The starting design was a nanobody (VHH) of 113 residues, modelled against a nucleotidyltransferase domain-containing protein from the Bacteroidota/Chlorobiota group. Residues are numbered sequentially along each chain, without an antibody numbering scheme.

Target sequence: MVKRHNRAILIAKKYIDHLRKNNIKVEKAYLYGSYANGRAHKDSDIDIVVVSSEFKGSRYDESVRLAKLRRPINLHISPLAYNPKDFTKQNLIPYEAMTNGIRIA

Starting design: QVQLVESGGGLVQPGRSLRLSCAASGYTISTEYVAWYRQAPGKQRELVASIFPNGKGKYADSVKGRFTISRDNGKNTVYLQMNSLKPEDTAVYYCNVVVENYWGQGTQVTVSS

A model of the two together, with the target as the first chain:
């Protein structure tokens, strides 16, 4: 149980490093959801929000681009792209990440 | 500069208790994911417990029910309460801020008759 959550944090860090090696400017990143609050199980997604000023397209399109890069790291990674202008506590996911998440970048 | 300092270790008899502290300076750990590891002579370092930003603790099976991790937001400190200590708990105990990979110097715990 403790190992599952610790491992997810390390996987998330490895994913961020992989994104940076693929020329994505990661300005901030947070682990959120069940792995950030200690309630994850073996089938839980590894929920990661990635913040970059380079994400100028739709959140959907940018998040799909991030998801394509998860393959060599872990297929349970569920990434979500945010531009800094939208990464505010007025939005649900940014609020959750900033309040209850684990900052990983 | 960032510093983690473990304290509270010592020599105790089996069945007794110790409370370890991990105090941070130069970095705020009150809302961080923090882990306690231990390493016995000749063995690999093992994860013992961790505390999440929401205050929830998770534990290795070998210590569950005996150890409790907690934090004091006002003192920038994480604690490990170790009850019902056994000789196999003998190790150097380290705290770790997992995301930044900050480590303390460790504190020795020896459980012996």
């Amino acid at each position: 149980m403790v190992k599952r959550h610790n491992r997810a944090i390390l996987i998330a860090k490895k994913y961020i490093d992989h994104l940076r090696k693929n020329n994505i400017k990661v300005e901030k990143a947070y682990l959120y959801g069940s792995y950030a609050n200690g309630r994850a199980h073996k089938d839980s997604d590894i929920d990661i929000v990635v913040v970059s000023s380079e994400f100028k397209g739709s959140r959907y399109d940018e998040s799909v681009r991030l998801a394509k890069l998860r393959r060599p790291i872990n297929l349970h990674i569920s990434p979500l792209a945010y531009n800094p202008k939208d990464f505010t506590k007025q939005n649900l996911i940014p609020y959750e990440a900033m309040t209850n998440g684990i900052r990983i970048a | 500069q960032v510093q983690l300092v473990e304290s509270g270790g010592g020599l105790v008899q089996p069945g007794r208790s110790l409370r370890l502290s991990c105090a941070a300076s130069g970095y705020t750990i009150s809302t961080e994911y923090v882990a306690w590891y231990r390493q016995a002579p000749g063995k690999q370092r093992e994860l013992v417990a961790s505390i999440f930003p929401n205050g929830k603790g998770k534990y290795a099976d070998s210590v569950k029910g005996r150890f409790t991790i907690s934090r004091d937001n006002g003192k920038n400190t994480v604690y490990l309460q170790m009850n019902s200590l056994k000789p196999e708990d003998t190790a150097v105990y380290y705290c770790n801020v997992v995301v930044e990979n900050y480590w303390g110097q460790g504190t020795q715990v020896t459980v012996s008759s």

The nanobody lay across the target's N-terminal helix and the surface beside it. Its CDR1 residue Y33 hydrogen-bonded to target N6 and packed against N6, I9 and I102. From the framework, Y37 also bonded to target N6, while L47 rested on V2, K3 and N6. In CDR2, F52 covered target H5, A36, N37 and G38, P53 met I102, and N54 lay against N37 and bonded to its backbone. Binder K56 leaned on target G38, near the like charge of R39, and binder K58 touched V2 and bonded to the backbone of G38. In CDR3, V99 made a backbone hydrogen bond to target K13 and packed against I104.

Nothing was measured at the bench; all structures and changes in binding are a model's predictions. Each mutant was built from, and compared with, the best design up to that point, called the incumbent.

The first mutant changed Y to K at position 59, and computed binding stayed about level. This CDR2 residue only grazed target V2, whether as tyrosine or lysine, which suggests that its side chain mattered little. The neighbouring binder K58 picked up contact with target H5, to no evident benefit, and the starting design remained the incumbent.

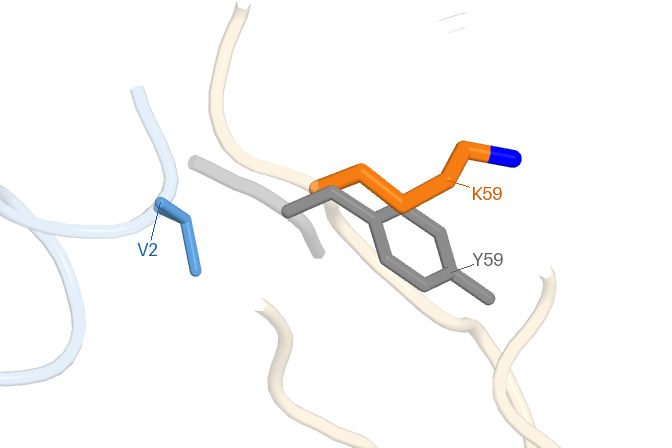
Y to K at position 59 beside target V2, with the old side chain in gray, the new one in orange and the target in blue. These views use one predicted model apiece and draw its polar contacts as dashes; the discussion ignores those that don't recur across predictions.

With F to H at position 52 and V to Q at position 99, computed binding went down sharply. The mutant could not be placed reliably on the target. Both substitutions put polar groups where hydrophobic ones had packed, F52 over target H5 and A36 to G38, and V99 against I104. Either could have been responsible, and neither was kept.

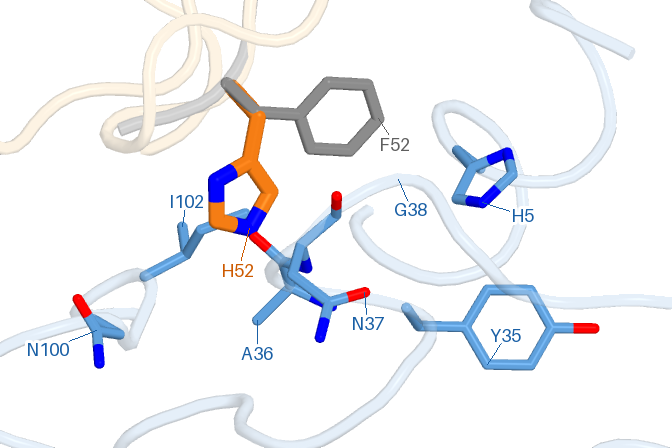
F to H at position 52, laid onto the incumbent's pose, near target H5, A36, N37 and G38.

Substituting P to Y at position 53 sent computed binding far down. The compact proline had sat against target I102, whereas the tyrosine mutant had no dependable binding position. A large aromatic ring may not have fitted there, and removing proline may also have loosened CDR2.

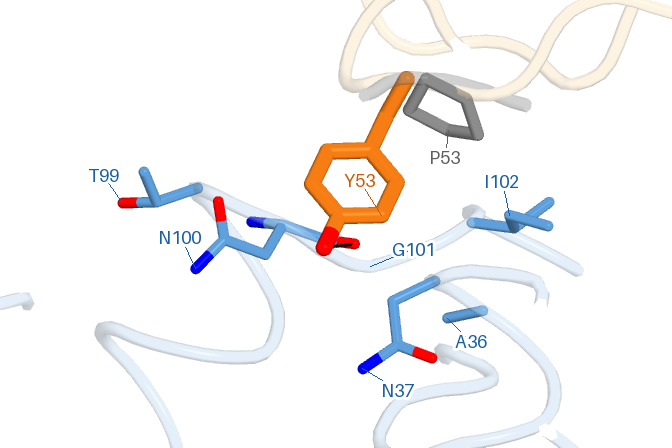
P to Y at position 53, with target A36, N37, N100 and I102.

After K to A at position 56, computed binding went up. The lysine had packed on target G38 but held its positive charge near target R39. Alanine merely brushed N37, and binder Y33 gained a hydrogen bond to the backbone of target N6. Relief of the charge repulsion plausibly outweighed the lost packing. This mutant became the incumbent.

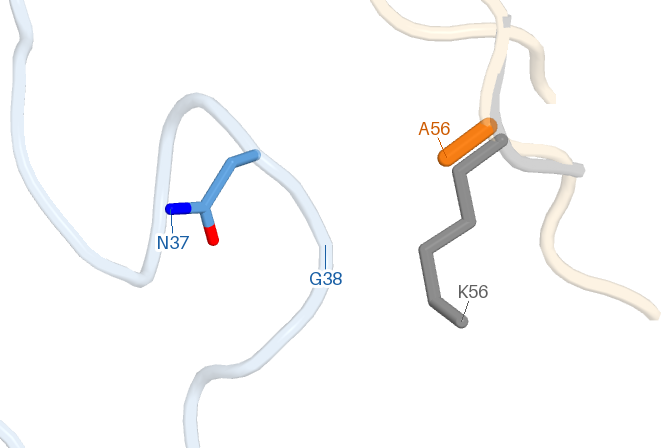
K to A at position 56, beside target N37 and G38.

F to H at position 52, made alone on the new incumbent, brought computed binding down steeply. The phenyl ring had bridged target H5 and the A36 to G38 stretch, and with histidine no trustworthy complex emerged. This substitution was therefore damaging even without a change at position 99. Histidine is flat too, but smaller and more polar, so ring shape alone was apparently insufficient.

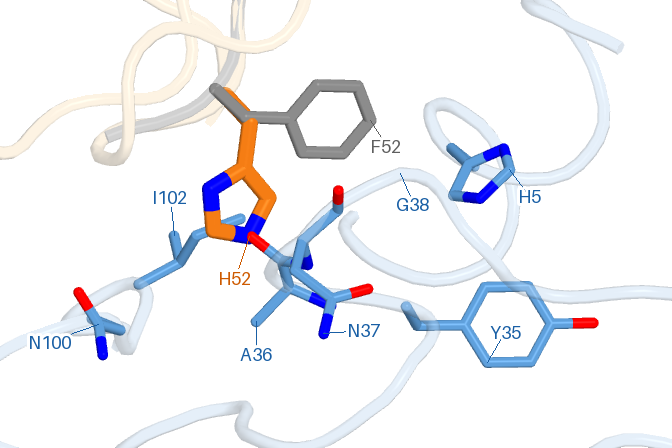
F to H at position 52, superposed on the incumbent's pose, among target H5 and Y35 to G38.

A double mutant carried S to D at position 50 and V to T at position 98, and its computed binding went up. In CDR3, V98 had simply packed against target N6. Threonine, similar in shape but bearing a hydroxyl, hydrogen-bonded to N6 and packed on I9 and L10, a pairing that seems suited to a helix face with both polar and aliphatic residues. In CDR2, D50 skimmed target V2 and H5, where serine had skimmed only V2. Binder Y33 lost its recent bond to the N6 backbone. The contacts pointed toward threonine, but the substitutions were not separated, and both passed into the incumbent.

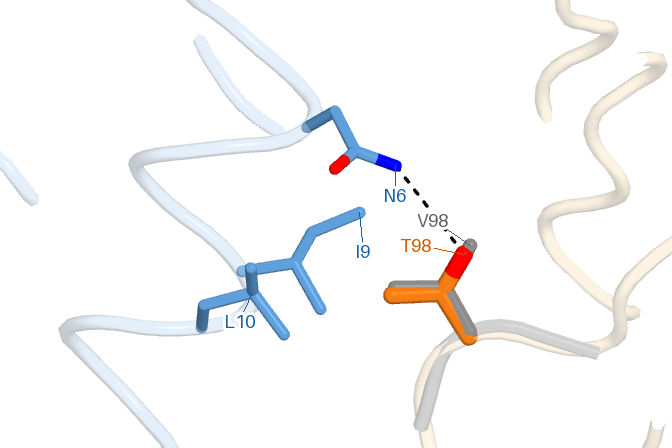
V to T at position 98, with target N6, I9 and L10.

Combining Y to Q at position 33, A to G at position 35 and T to V at position 98 drove computed binding far down. No credible placement was found. The mutant had given up the hydroxyls through which Y33 and T98 bonded to target N6, as well as the ring that lay on I9 and I102. Binder A35 had scarcely reached N6, though glycine could have destabilized its strand. The loss could not be assigned to any one substitution.

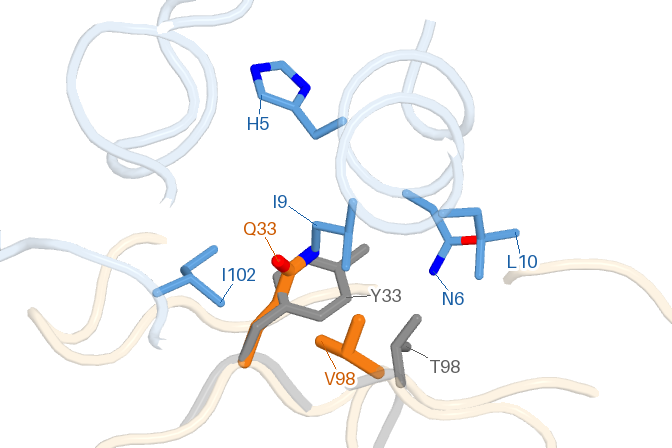
Y to Q at position 33 and T to V at position 98, laid onto the incumbent's pose, around target N6, I9, L10 and I102.

When K to A was made at position 58, computed binding went down. The lysine had lain along target H5 and G38 and bonded to the G38 backbone. Alanine packed only on target V2, as binder D50 now did too. A methyl group was probably too short to span this part of the site, and the incumbent stood.

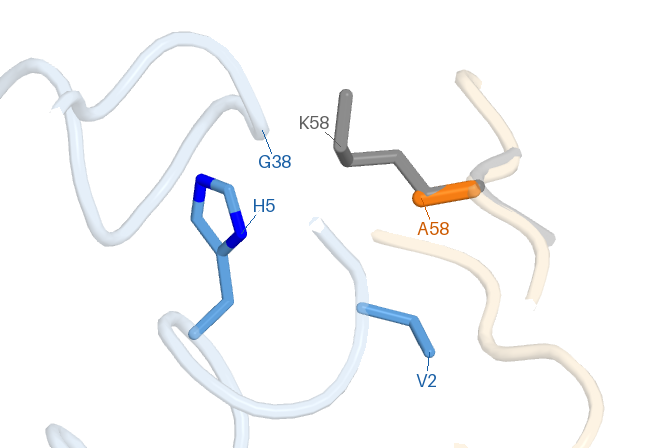
K to A at position 58, with target V2, H5 and G38.

P to Y at position 53 was then repeated on a design carrying D50, A56 and T98, and computed binding again went down heavily. The proline's contact with target I102 gave way to an uncertain complex. The intervening substitutions had evidently not made tyrosine any easier to accommodate.

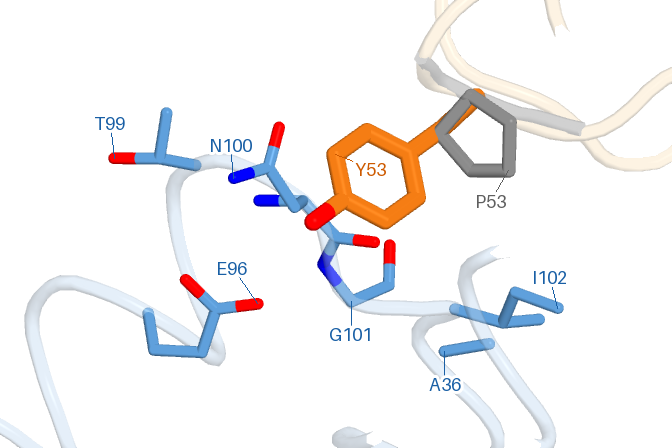
P to Y at position 53, superposed on the incumbent's pose, near target A36, N100, G101 and I102.

The substitution D to L at position 50 took computed binding a long way down. Aspartate had only just reached target V2 and H5, yet the leucine mutant found no reliable seat on the target. Such light contacts did not explain the loss. Since serine and aspartate had both been tolerated, the space may have admitted only a small or polar side chain.

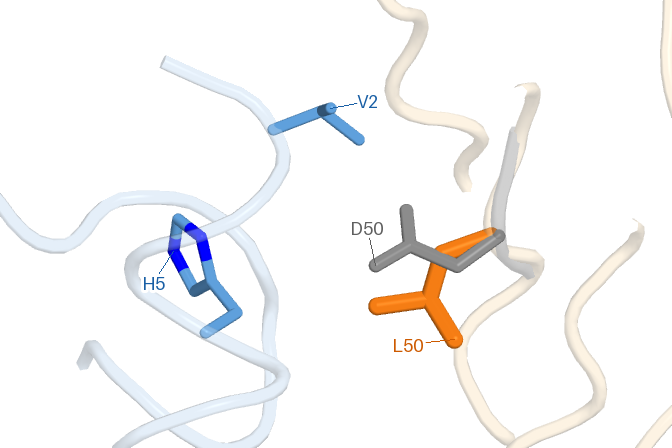
D to L at position 50, laid onto the incumbent's pose, beside target V2 and H5.

For T to D at position 98, computed binding went down by a wide margin. Threonine had engaged target N6, I9 and L10. Aspartate instead formed a salt bridge and a backbone hydrogen bond with target K13, the nanobody shifted, and binder Y33 stopped packing on N6. A carboxylate probably suited the aliphatic surface less well than threonine or valine, and the new charge pair did not appear to repay the displacement.

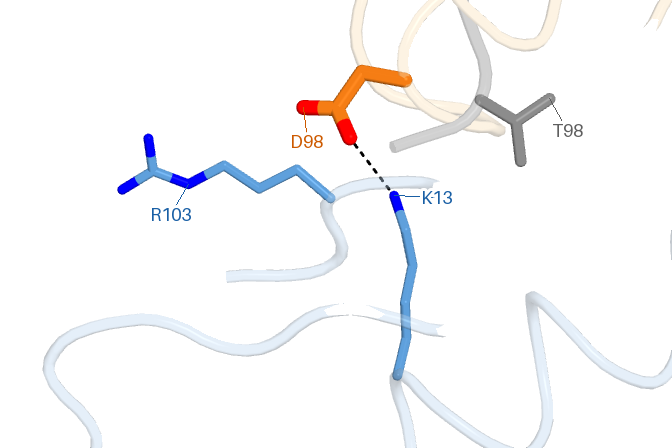
T to D at position 98, with the old binder laid onto the new pose, near target K13 and R103.

Pairing Y to T at position 33 with F to V at position 52 sent computed binding steeply down. The model could not position this mutant with any assurance. Short, branched side chains presumably failed to cover what the rings had covered, target N6, I9 and I102 for Y33, and H5 and A36 to G38 for F52. Their separate costs were unknown.

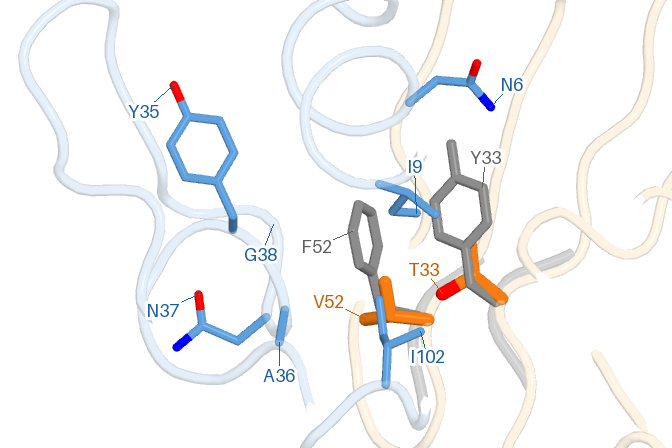
F to V at position 52 and Y to T at position 33, superposed on the incumbent's pose, with target N6, I9, A36, N37 and I102.

With D to W at position 50 and F to Y at position 52, computed binding went far down. Again there was no convincing complex. Tryptophan brought great bulk to the spot near target V2 and H5 where leucine had already been poorly tolerated, while tyrosine added a hydroxyl to the ring facing A36 to G38. Crowding was a reasonable explanation, but tyrosine could not be judged on its own.

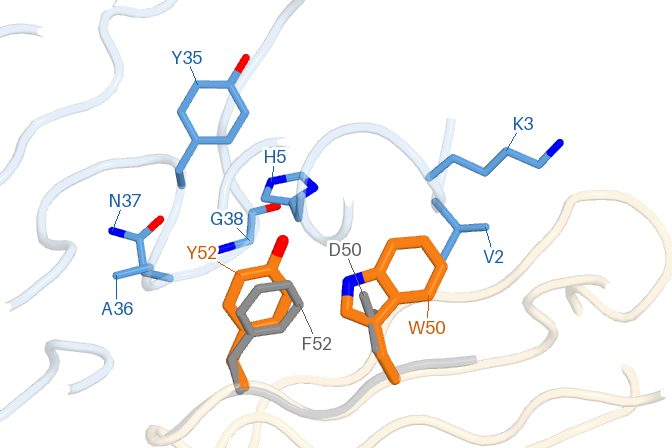
F to Y at position 52 and D to W at position 50, laid onto the incumbent's pose, near target V2, H5, A36 and G38.

Another mutant joined Y to F at position 33 with F to S at position 52, and computed binding went down markedly. The nanobody settled in a different pose, with F33 against target I11, Y35, I46 and H76, and S52 against H76. Losing both the hydroxyl that bonded to target N6 and the ring at position 52 probably left too little to hold the original arrangement.

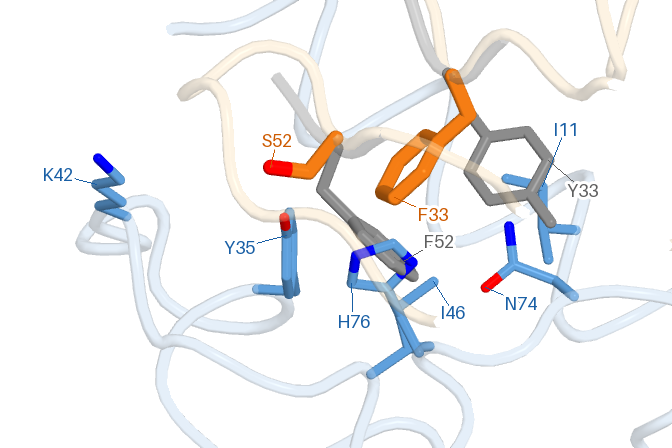
Y to F at position 33 and F to S at position 52, with the old binder laid onto the new pose, near target I11, Y35, I46 and H76.

The combination of D to S at position 50, K to V at position 58 and T to V at position 98 left computed binding essentially unchanged. S50 just reached target V2. V58 lacked the lysine's contact with H5 and its bond to the G38 backbone, but packed on target M1, V2 and G38. V98 lay on target N6 and I9 without a hydrogen bond, while binder Y33 regained its bond to the N6 backbone. Gains and losses may have cancelled, and the incumbent was retained.

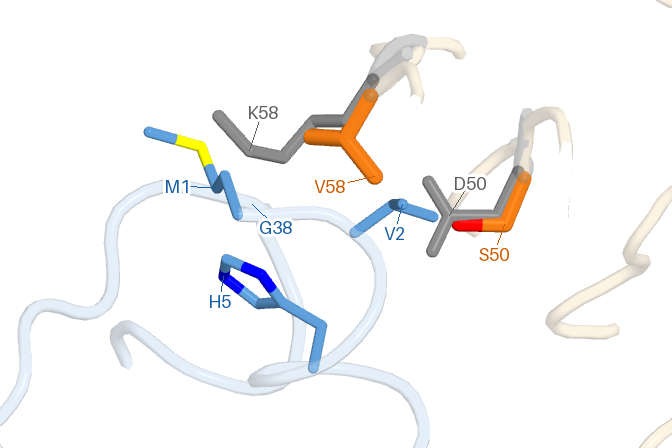
K to V at position 58 and D to S at position 50, with target M1, V2, H5 and G38.

Making F to I at position 52, A to T at position 56 and V to W at position 99 brought computed binding sharply down. The mutant's position on the target was left unresolved. Isoleucine kept the hydrophobicity of F52 but not its flat face, threonine enlarged a residue that had hardly met target N37, and tryptophan added bulk where the binder's backbone bonded to target K13. Earlier mutants made position 52 a suspect, without clearing the others.

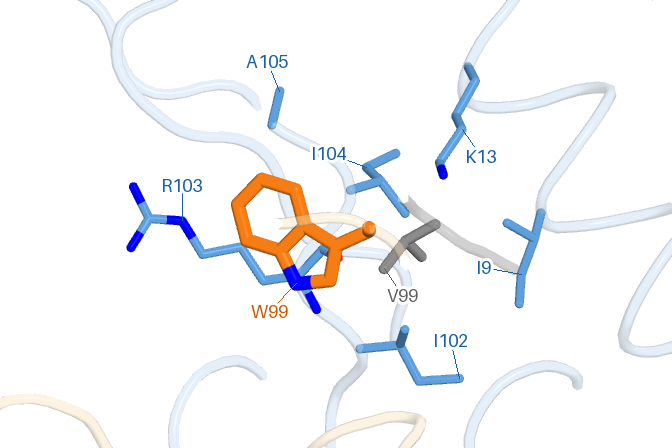
V to W at position 99, with target I9, K13, I102 and I104.

Computed binding for D to Y at position 50, together with P to V at position 53, went down severely. No well-defined complex was obtained. Tyrosine was another large residue facing target V2 and H5, and valine removed the rigid proline ring from beside target I102. Both positions had resisted other replacements, so either might have accounted for the loss.

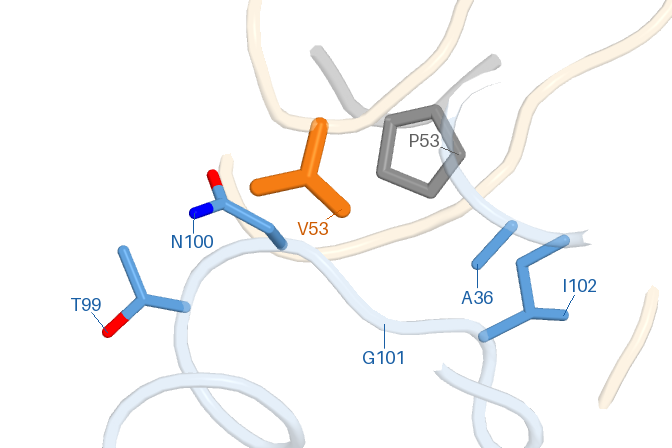
P to V at position 53, near target A36, N100, G101 and I102.

With D to S at position 50, K to V at position 58 and N to D at position 101, computed binding went up. As before, S50 grazed target V2, and V58 exchanged the lysine's contacts for packing on target M1, V2 and G38, a largely nonpolar patch that should suit valine. Binder position 101, in CDR3, made no consistent contact as either residue, so the contacts revealed no role for it. This mutant differed from the earlier, neutral triple mutant in both keeping T98 and acquiring D101, so neither could take sole credit. It became the incumbent.

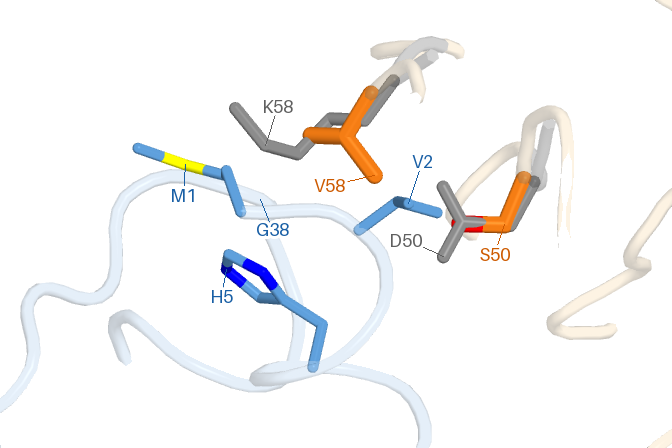
K to V at position 58 and D to S at position 50, beside target M1, V2, H5 and G38.

Substituting N to I at position 54 and V to D at position 58 sent computed binding far down. The nanobody adopted another pose, in which I54 met target Y32, whereas N54 had lain on N37. D58 had no stable partner in place of the valine's M1, V2 and G38. A short, charged side chain probably suited that patch poorly, although isoleucine may also have contributed. Neither substitution was kept.

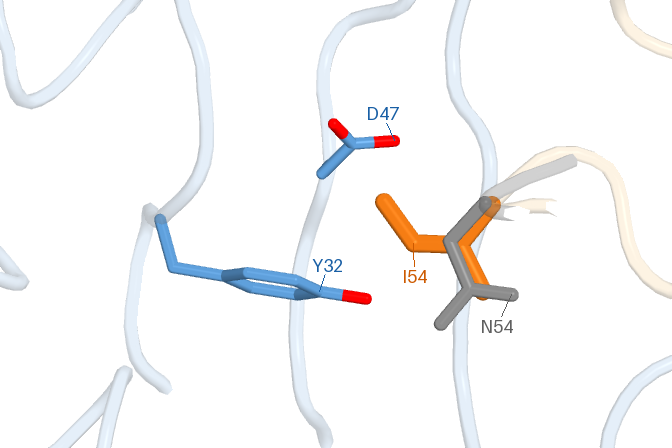
N to I at position 54, with the old binder laid onto the new pose, near target Y32 and D47.

The best design overall therefore carried K to A at position 56, K to V at position 58, V to T at position 98 and N to D at position 101, with position 50 restored to serine. Its computed binding was far above that of the starting design, and its interface was predicted with confidence.

Final design: QVQLVESGGGLVQPGRSLRLSCAASGYTISTEYVAWYRQAPGKQRELVASIFPNGAGVYADSVKGRFTISRDNGKNTVYLQMNSLKPEDTAVYYCNVTVEDYWGQGTQVTVSS

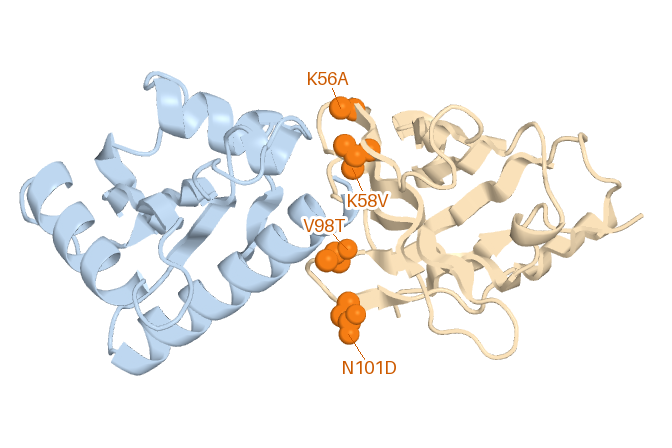
The whole final complex, with the target in pale blue, the binder in pale orange and the side chains that differ from the start as orange spheres.

On this target, the predictions favored a binder that surrounded N6 on the N-terminal helix with both hydrogen bonds and packing. Binder Y33 and T98 each offered N6 a hydroxyl while lying against target I9, and L47 covered target V2, K3 and N6. In CDR2, the predictions favored phenylalanine at position 52 over target H5 and A36 to G38, and proline at position 53 against I102. Every mutant that altered position 33, 52 or 53 lost much computed binding, although only histidine at 52 and tyrosine at 53 were tested alone. Binder N54 on target N37, and V99 on K13 and I104, completed the interface.

Around that core, the predictions favored a small, uncharged residue at binder position 56, serine or aspartate at position 50, and at position 58 a side chain able to reach target G38, as valine and lysine did. They argued against a positive charge near target R39, bulky hydrophobic residues at position 50, trimming position 58 to alanine, and aspartate at position 98, where a salt bridge to target K13 came with a shifted pose and much weaker computed binding.